# A minibinder on the helical face of bacteriohemerythrin

The starting design was an 83-residue, four-helix minibinder that lay against a helical face of bacteriohemerythrin from Candidatus Methylospira mobilis. All structures and outcomes described here were computed, and none was confirmed by experiment.

Target sequence: MALFEWDDNLVVGVLEIDDQHQRLVELINLLHDDIISPDKSGSEKITQEILEELVDYTIAHFSIEQYLMDVHEYPESPAHINEHNKFIDKISQFEKDFKEKHANIQQDTLAFLKDWLYNHIMKVDKEFGKFLNSKGVS

Starting binder: MSLVEEAERLIRSSRSLSDSRKRRKLRSLREAERFLNGNDEESAALILIQVYYIIGVALRQEGADPRLMEREEELKRRVWEMR

The binder's second helix met an acidic patch on the target. Arg21, Arg24 and Lys25 formed salt bridges across the target's Glu52, Glu53, Asp56 and Glu95, while the binder's Ser18 and Ser20 hydrogen-bonded to Glu52. Next door, binder residues Gln50, Tyr53, Ile54 and Val57 from the third helix covered a less polar strip around the target's Ile59, Ala60 and Ser63. The binder's Trp80, on the fourth helix, rested on the target's Tyr67.

Each mutant was made from the best design so far, the reference, and compared with it.

## The acidic patch and the strip beside it

The first mutant combined S18A and R21Y. The binder's Ser18, in the loop before the second helix, had hydrogen-bonded to the target's Glu52, and Arg21 had lain against Glu52 and Asp56, forming salt bridges with both and with Glu95. The pair came out far behind in the prediction, with no reliable placement on the target. Alanine has no hydroxyl and tyrosine no positive charge, so either edit could have been responsible.

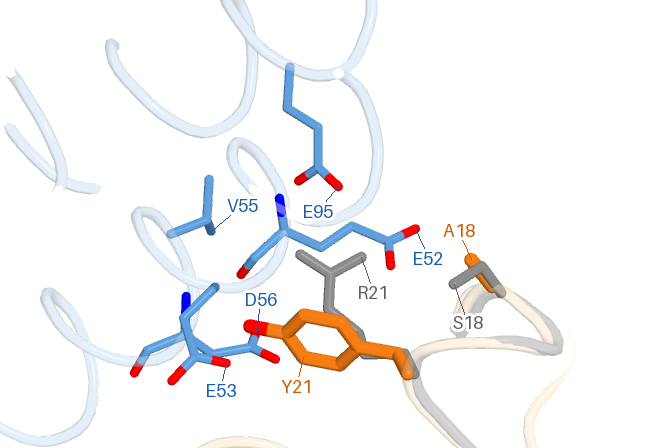
S18A and R21Y overlaid on the earlier pose, with old side chains in gray, new ones in orange and target residues, including Glu52, Asp56 and Glu95, in blue. The close-ups each come from a single predicted structure, whose polar contacts are dashed; the text goes by what most predictions agree on, which may be fewer bonds.

V57P changed a valine in the binder's third helix that had rested on the target's Ile59. This mutant fell behind, and its position on the target was uncertain. Proline lacks the backbone NH that a helix needs for hydrogen bonding, so it probably disturbed the helix.

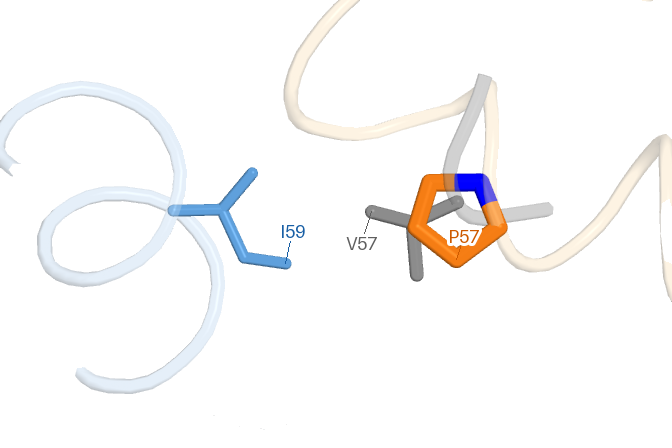
V57P overlaid on the earlier pose, beside the target's Ile59.

S18N put asparagine in place of the binder serine that bonded to the target's Glu52. The prediction came out about level. Asn18 made a hydrogen bond to the same glutamate, suggesting that either small polar donor could serve.

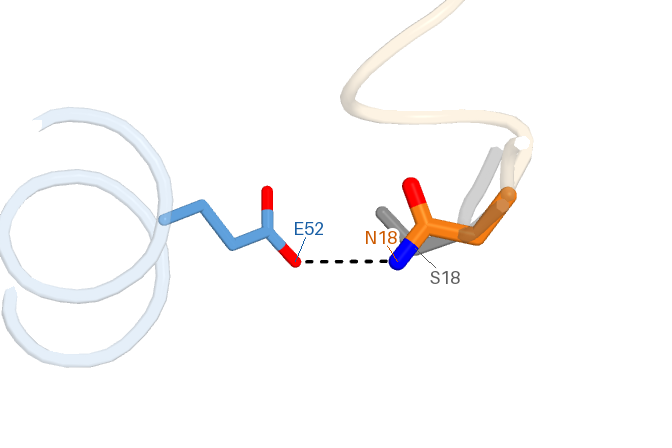
S18N beside the target's Glu52.

The next mutant carried V57S and Q61N, both in the third helix. Val57 had leaned on the target's Ile59, whereas Gln61 had no consistent partner. Together they came out far ahead in the prediction, and this became the reference. Ser57 only grazed Ile59 and Asn61 stayed free, but the binder's Tyr53 gained packing against the target's Ala60 and Ile64. A smaller residue at 57 may have let the helix settle better, though neither edit was tested alone.

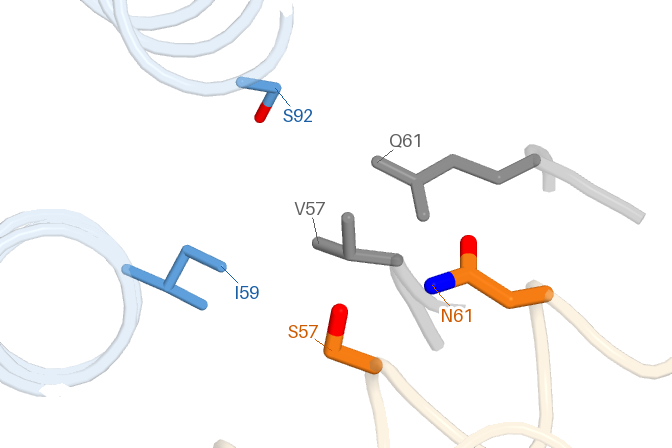
V57S and Q61N with the target's Ile59 and Ser92.

R21K was then paired with I49V. The binder's Arg21 had bridged the target's Glu52, Asp56 and Glu95, and its Ile49, in the third helix, had touched the target's Ile64 in this reference. The prediction put the mutant far behind, without a trustworthy binding position. Both edits were conservative, but lysine offers fewer hydrogen-bond donors than arginine and valine has less reach than isoleucine. This mutant could not separate those effects.

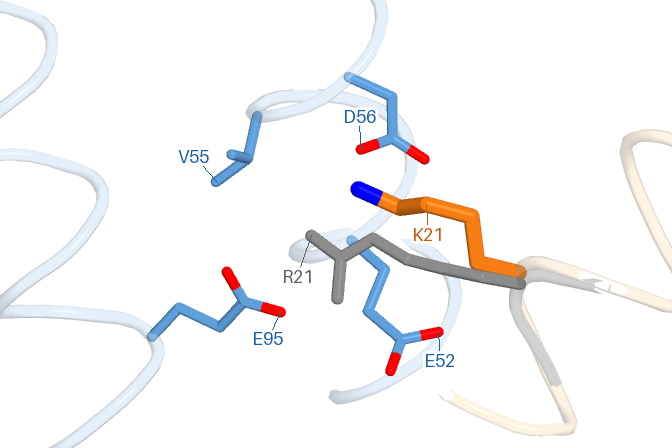
R21K overlaid on the earlier pose, among the target's Glu52, Val55, Asp56 and Glu95.

K25N replaced a second-helix lysine that had paired with the target's Glu53 and Asp56 and lain against the latter. It finished far behind. Asn25 managed a hydrogen bond to Asp56, but the binder's Arg21 and Arg24 lost their salt bridges to Glu52, and its Tyr53 came off the target's Ala60. New packing by binder residues Arg24, Gln50 and Arg83 did not compensate. A short, neutral amide seemed a poor substitute for a long cation that also helped keep its neighbors in register.

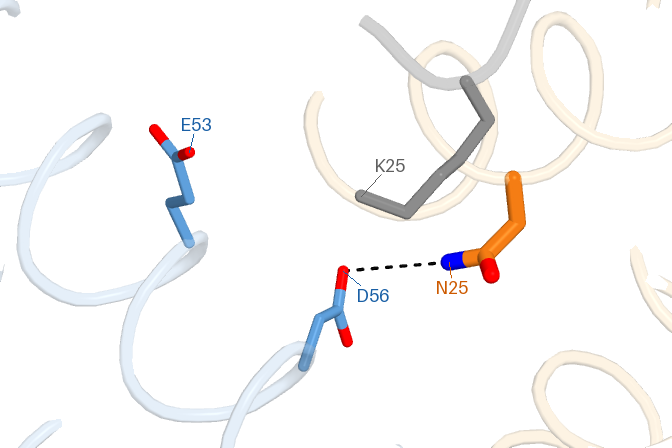
K25N with the target's Glu53 and Asp56.

Q50F altered a third-helix glutamine that had sat against the target's Tyr57 and Ala60. This mutant came out ahead in the prediction and became the reference, carrying V57S and Q61N with it. Phe50 kept those partners and also reached the target's Gln20 and Ile64. The aromatic ring probably covered this largely nonpolar surface better than a polar amide had.

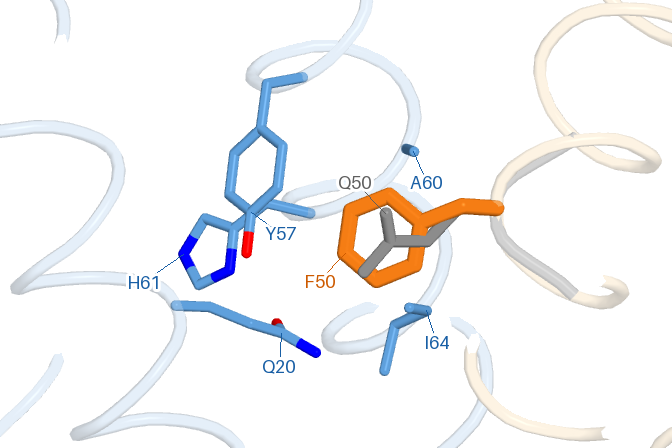
Q50F among the target's Gln20, Tyr57, Ala60, His61 and Ile64.

## The binder surface outside the contact area

R15S changed an arginine in the loop after the binder's first helix, which had no regular contact with the target. The mutant landed far behind, and no dependable complex was predicted. The contacts offered no explanation.

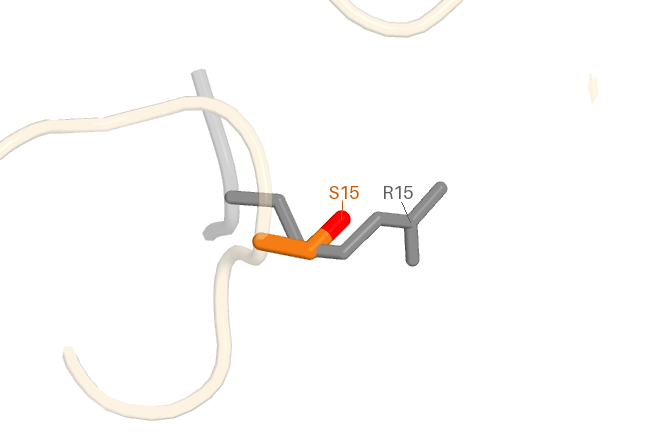
R15S overlaid on the earlier pose, with no target residue close enough to draw.

E42R and I47V came together, at third-helix positions that had both lacked a lasting target partner. The prediction placed this pair behind the reference. Neither Arg42 nor Val47 engaged the target, so any effect was presumably indirect.

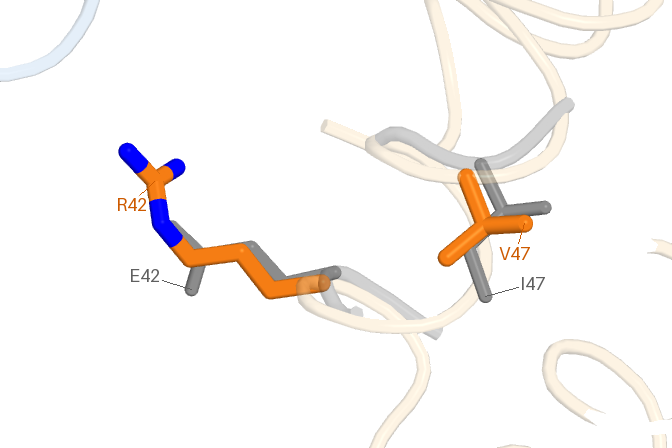
E42R and I47V, with no target residue within drawing range.

I11V shortened a first-helix side chain that had stood clear of the target. The outcome was essentially unchanged. Val11 stayed clear too, and the binder apparently tolerated the loss of a methyl group there.

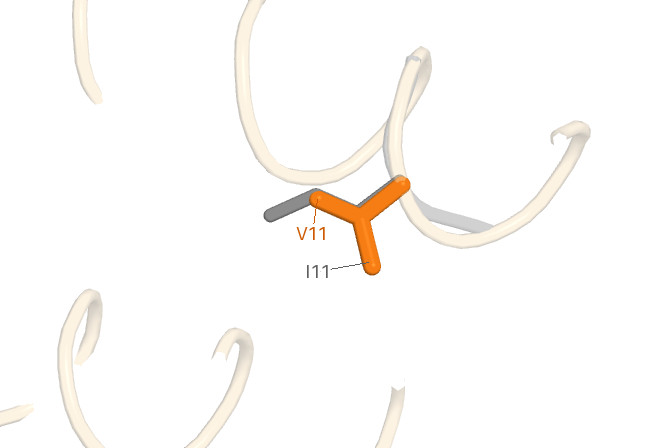
I11V, with no target residue nearby.

R15S returned alongside R67E, in the fourth helix. Neither arginine had held on to the target. This mutant came out about even with the reference, and neither new residue found a partner. Given the setback with R15S alone, either R67E compensated in a way the contacts did not reveal or the prediction was erratic around this edit.

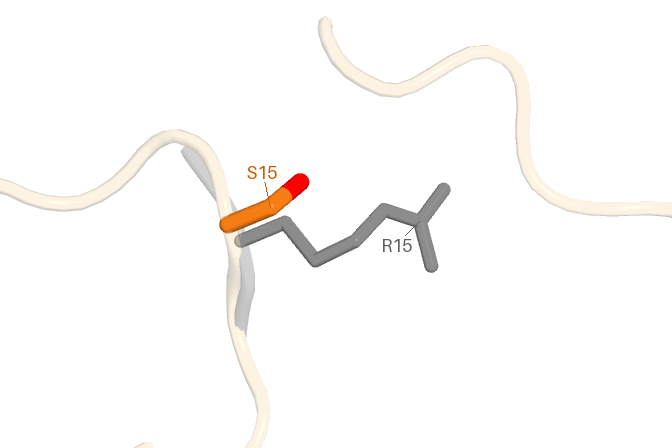
R15S, with no target residue near enough to show.

R9E reversed a charge on the first helix, where Arg9 had no settled target contact. It made no real difference to the prediction. Glu9 was likewise unengaged, which suggested that the binder did not need every positive charge it carried.

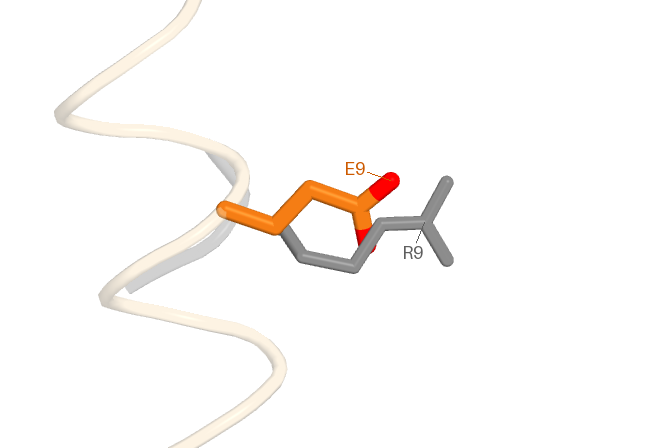
R9E, with no target residue in range.

E42R was next tried alone, again replacing a binder glutamate that had kept off the target. It came out far behind. The binder shifted, its Arg42 hydrogen-bonding to the backbone of the target's Asp34 and its Arg24 gaining a salt bridge to the target's Asp56. The arginine may have favored a poorer placement, although it made no such bond when paired with I47V, so that explanation remained tentative.

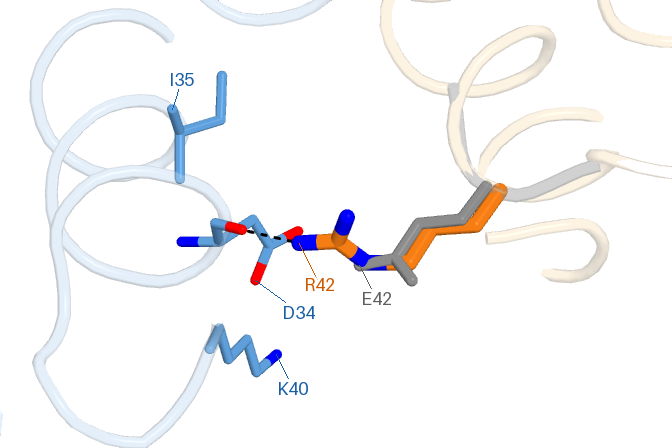
E42R near the target's Asp34, Ile35 and Lys40, with the old binder overlaid on the new pose.

## The second helix and the surrounding surface

R21K on its own replaced the binder arginine that spanned the target's Glu52, Asp56 and Glu95. In the prediction it dropped far behind, leaving the binder without a well-defined position. Since the charge was retained, charge alone was evidently not enough. Arginine's broad, flat guanidinium can engage several carboxylates at once, which lysine's compact amino group probably could not match.

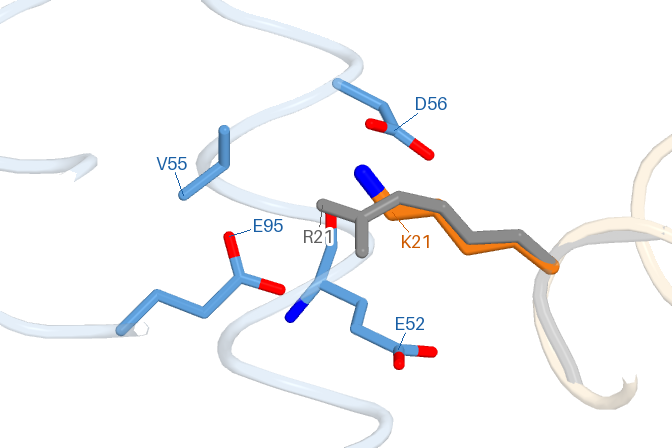
R21K overlaid on the earlier pose, with the target's Glu52, Asp56 and Glu95.

Another mutant joined R15S to R34A, in the second helix. Neither binder arginine had touched the target consistently. The pair ended far behind and could not be placed with confidence. This resembled R15S alone, so it said little about R34A, and the contacts again supplied no reason.

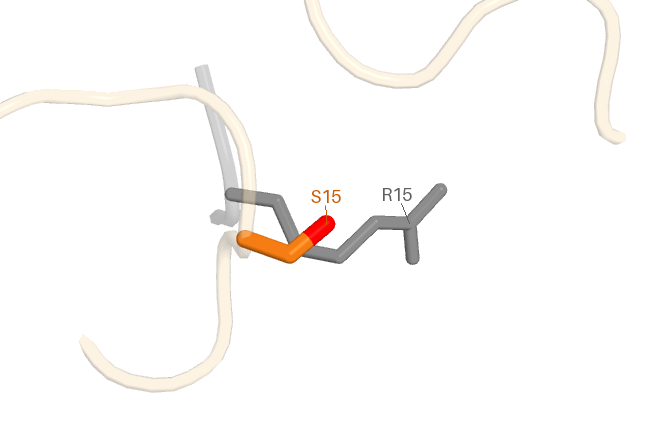
R15S overlaid on the earlier pose, with no target residue close by.

R21K was also combined with I54A. Arg21 had bridged the acidic patch, and the binder's Ile54, in the third helix, had lain on the target's Asp56 and Ile59. The mutant came out far behind. Lys21 merely brushed the target's Glu49, Glu52, Glu53 and Asp56, and Ala54 scarcely reached Asp56. The binder also lost its Ser18 bond to Glu52 and the packing of its Lys25 on Asp56 and its Tyr53 on Ile64. Both parts of the interface seemed to loosen, but R21K was so costly alone that the share due to I54A was unclear.

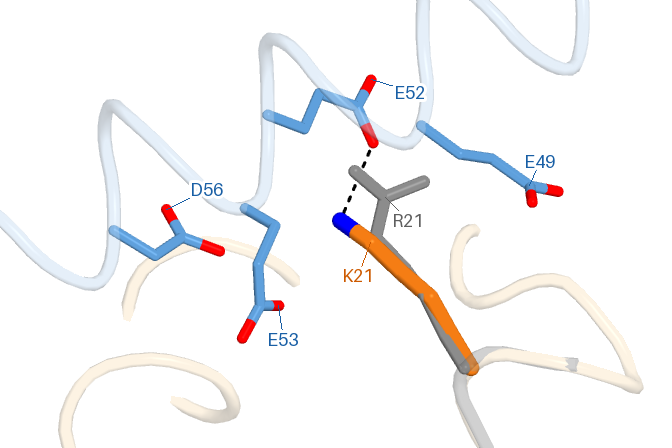
R21K with the target's Glu49, Glu52, Glu53 and Asp56, the old binder overlaid on the new pose.

S18K with R21K placed lysines where the binder's serine had bonded to the target's Glu52 and its arginine had paired with Glu52, Asp56 and Glu95. The prediction left this mutant far behind, with no convincing docked position. An extra positive charge nearby apparently could not stand in for Arg21.

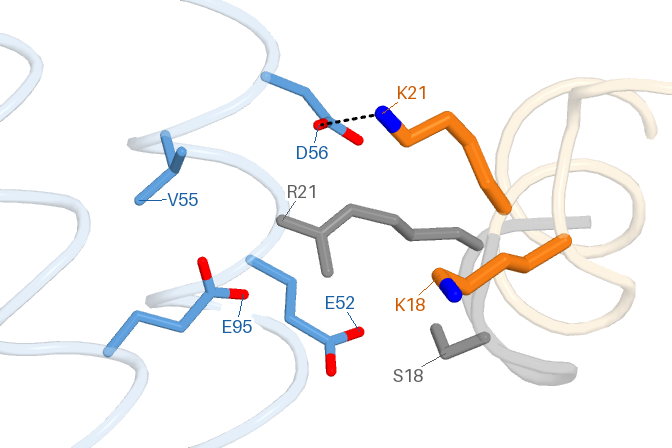
S18K and R21K with the target's Glu52, Val55, Asp56 and Glu95.

R60E and R67E reversed charges on the binder's third and fourth helices, where neither arginine had a stable target partner. The mutant stayed roughly level with the reference. Neither glutamate engaged the target, consistent with the location of a charge mattering more than the binder's net charge.

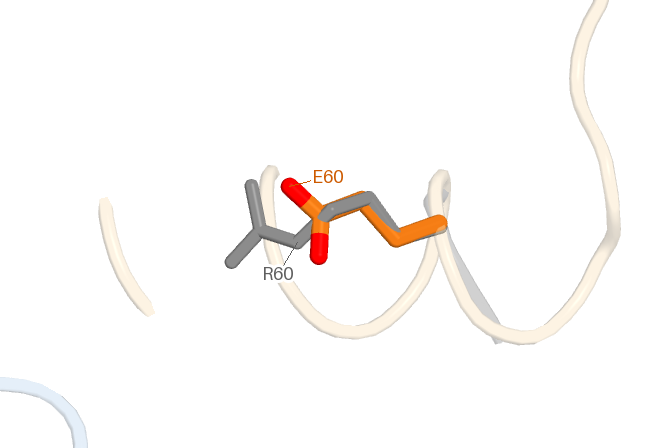
R60E, with no target residue close enough to appear.

R23I replaced a second-helix arginine that had been near the target's Lys45 in the starting design but paired with the target's Glu49 in the reference. It came out far behind in the prediction. Ile23 made no persistent contact, and the binder adopted a different pose. The salt bridge, which a nonpolar side chain cannot form, had probably helped fix the helix along the acidic patch.

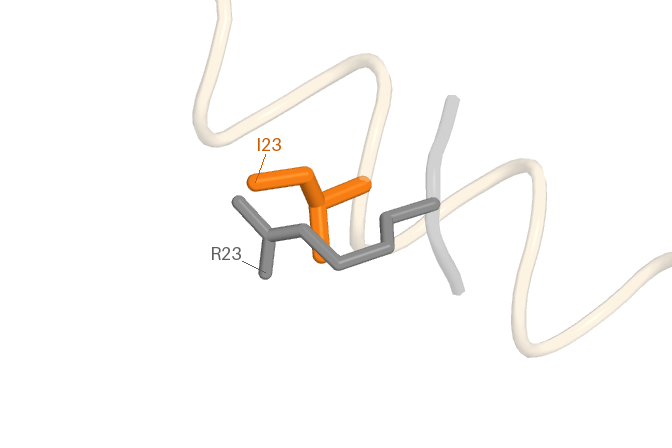
R23I with the old binder overlaid on the new pose and no target residue in drawing range.

## The whole interface

The best design carried Q50F, V57S and Q61N. It came out far ahead of the start, with a confidently predicted interface that also had the binder's Trp80 against the target's Ile64 and Tyr67, and its Arg83 paired with the target's Glu16.

Final binder: MSLVEEAERLIRSSRSLSDSRKRRKLRSLREAERFLNGNDEESAALILIFVYYIIGSALRNEGADPRLMEREEELKRRVWEMR

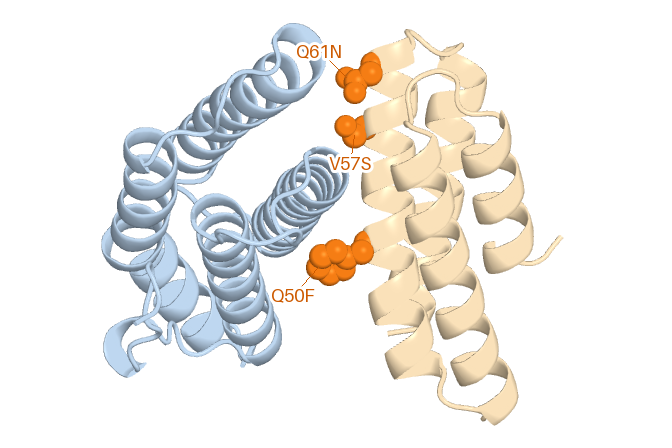
The final complex, with the target in pale blue, the binder in pale orange and the side chains that differ from the start as orange spheres.

At the target's acidic patch of Glu49, Glu52, Glu53, Asp56 and Glu95, the predictions favored long, well-placed cations on the binder: arginine specifically at 21, with Arg23 and Lys25 retained. Serine or asparagine served at binder position 18. Ser20 and Arg24 also contributed contacts but were never edited.

Over the target's Tyr57, Ile59, Ala60, Ile64 and Tyr67, the predictions favored nonpolar coverage, with phenylalanine at binder position 50 beside Tyr53, Ile54 and Trp80, of which only Ile54 was edited, and never alone. Ser57 and Asn61 were favored as a pair.

The predictions argued against lysine at binder position 21, neutral replacements at 23 or 25, proline at 57 and arginine at 42. Glutamate was tolerated at 9, 60 and 67, but the mostly unfavorable results with R15S showed that a residue without target contacts was not necessarily free to change.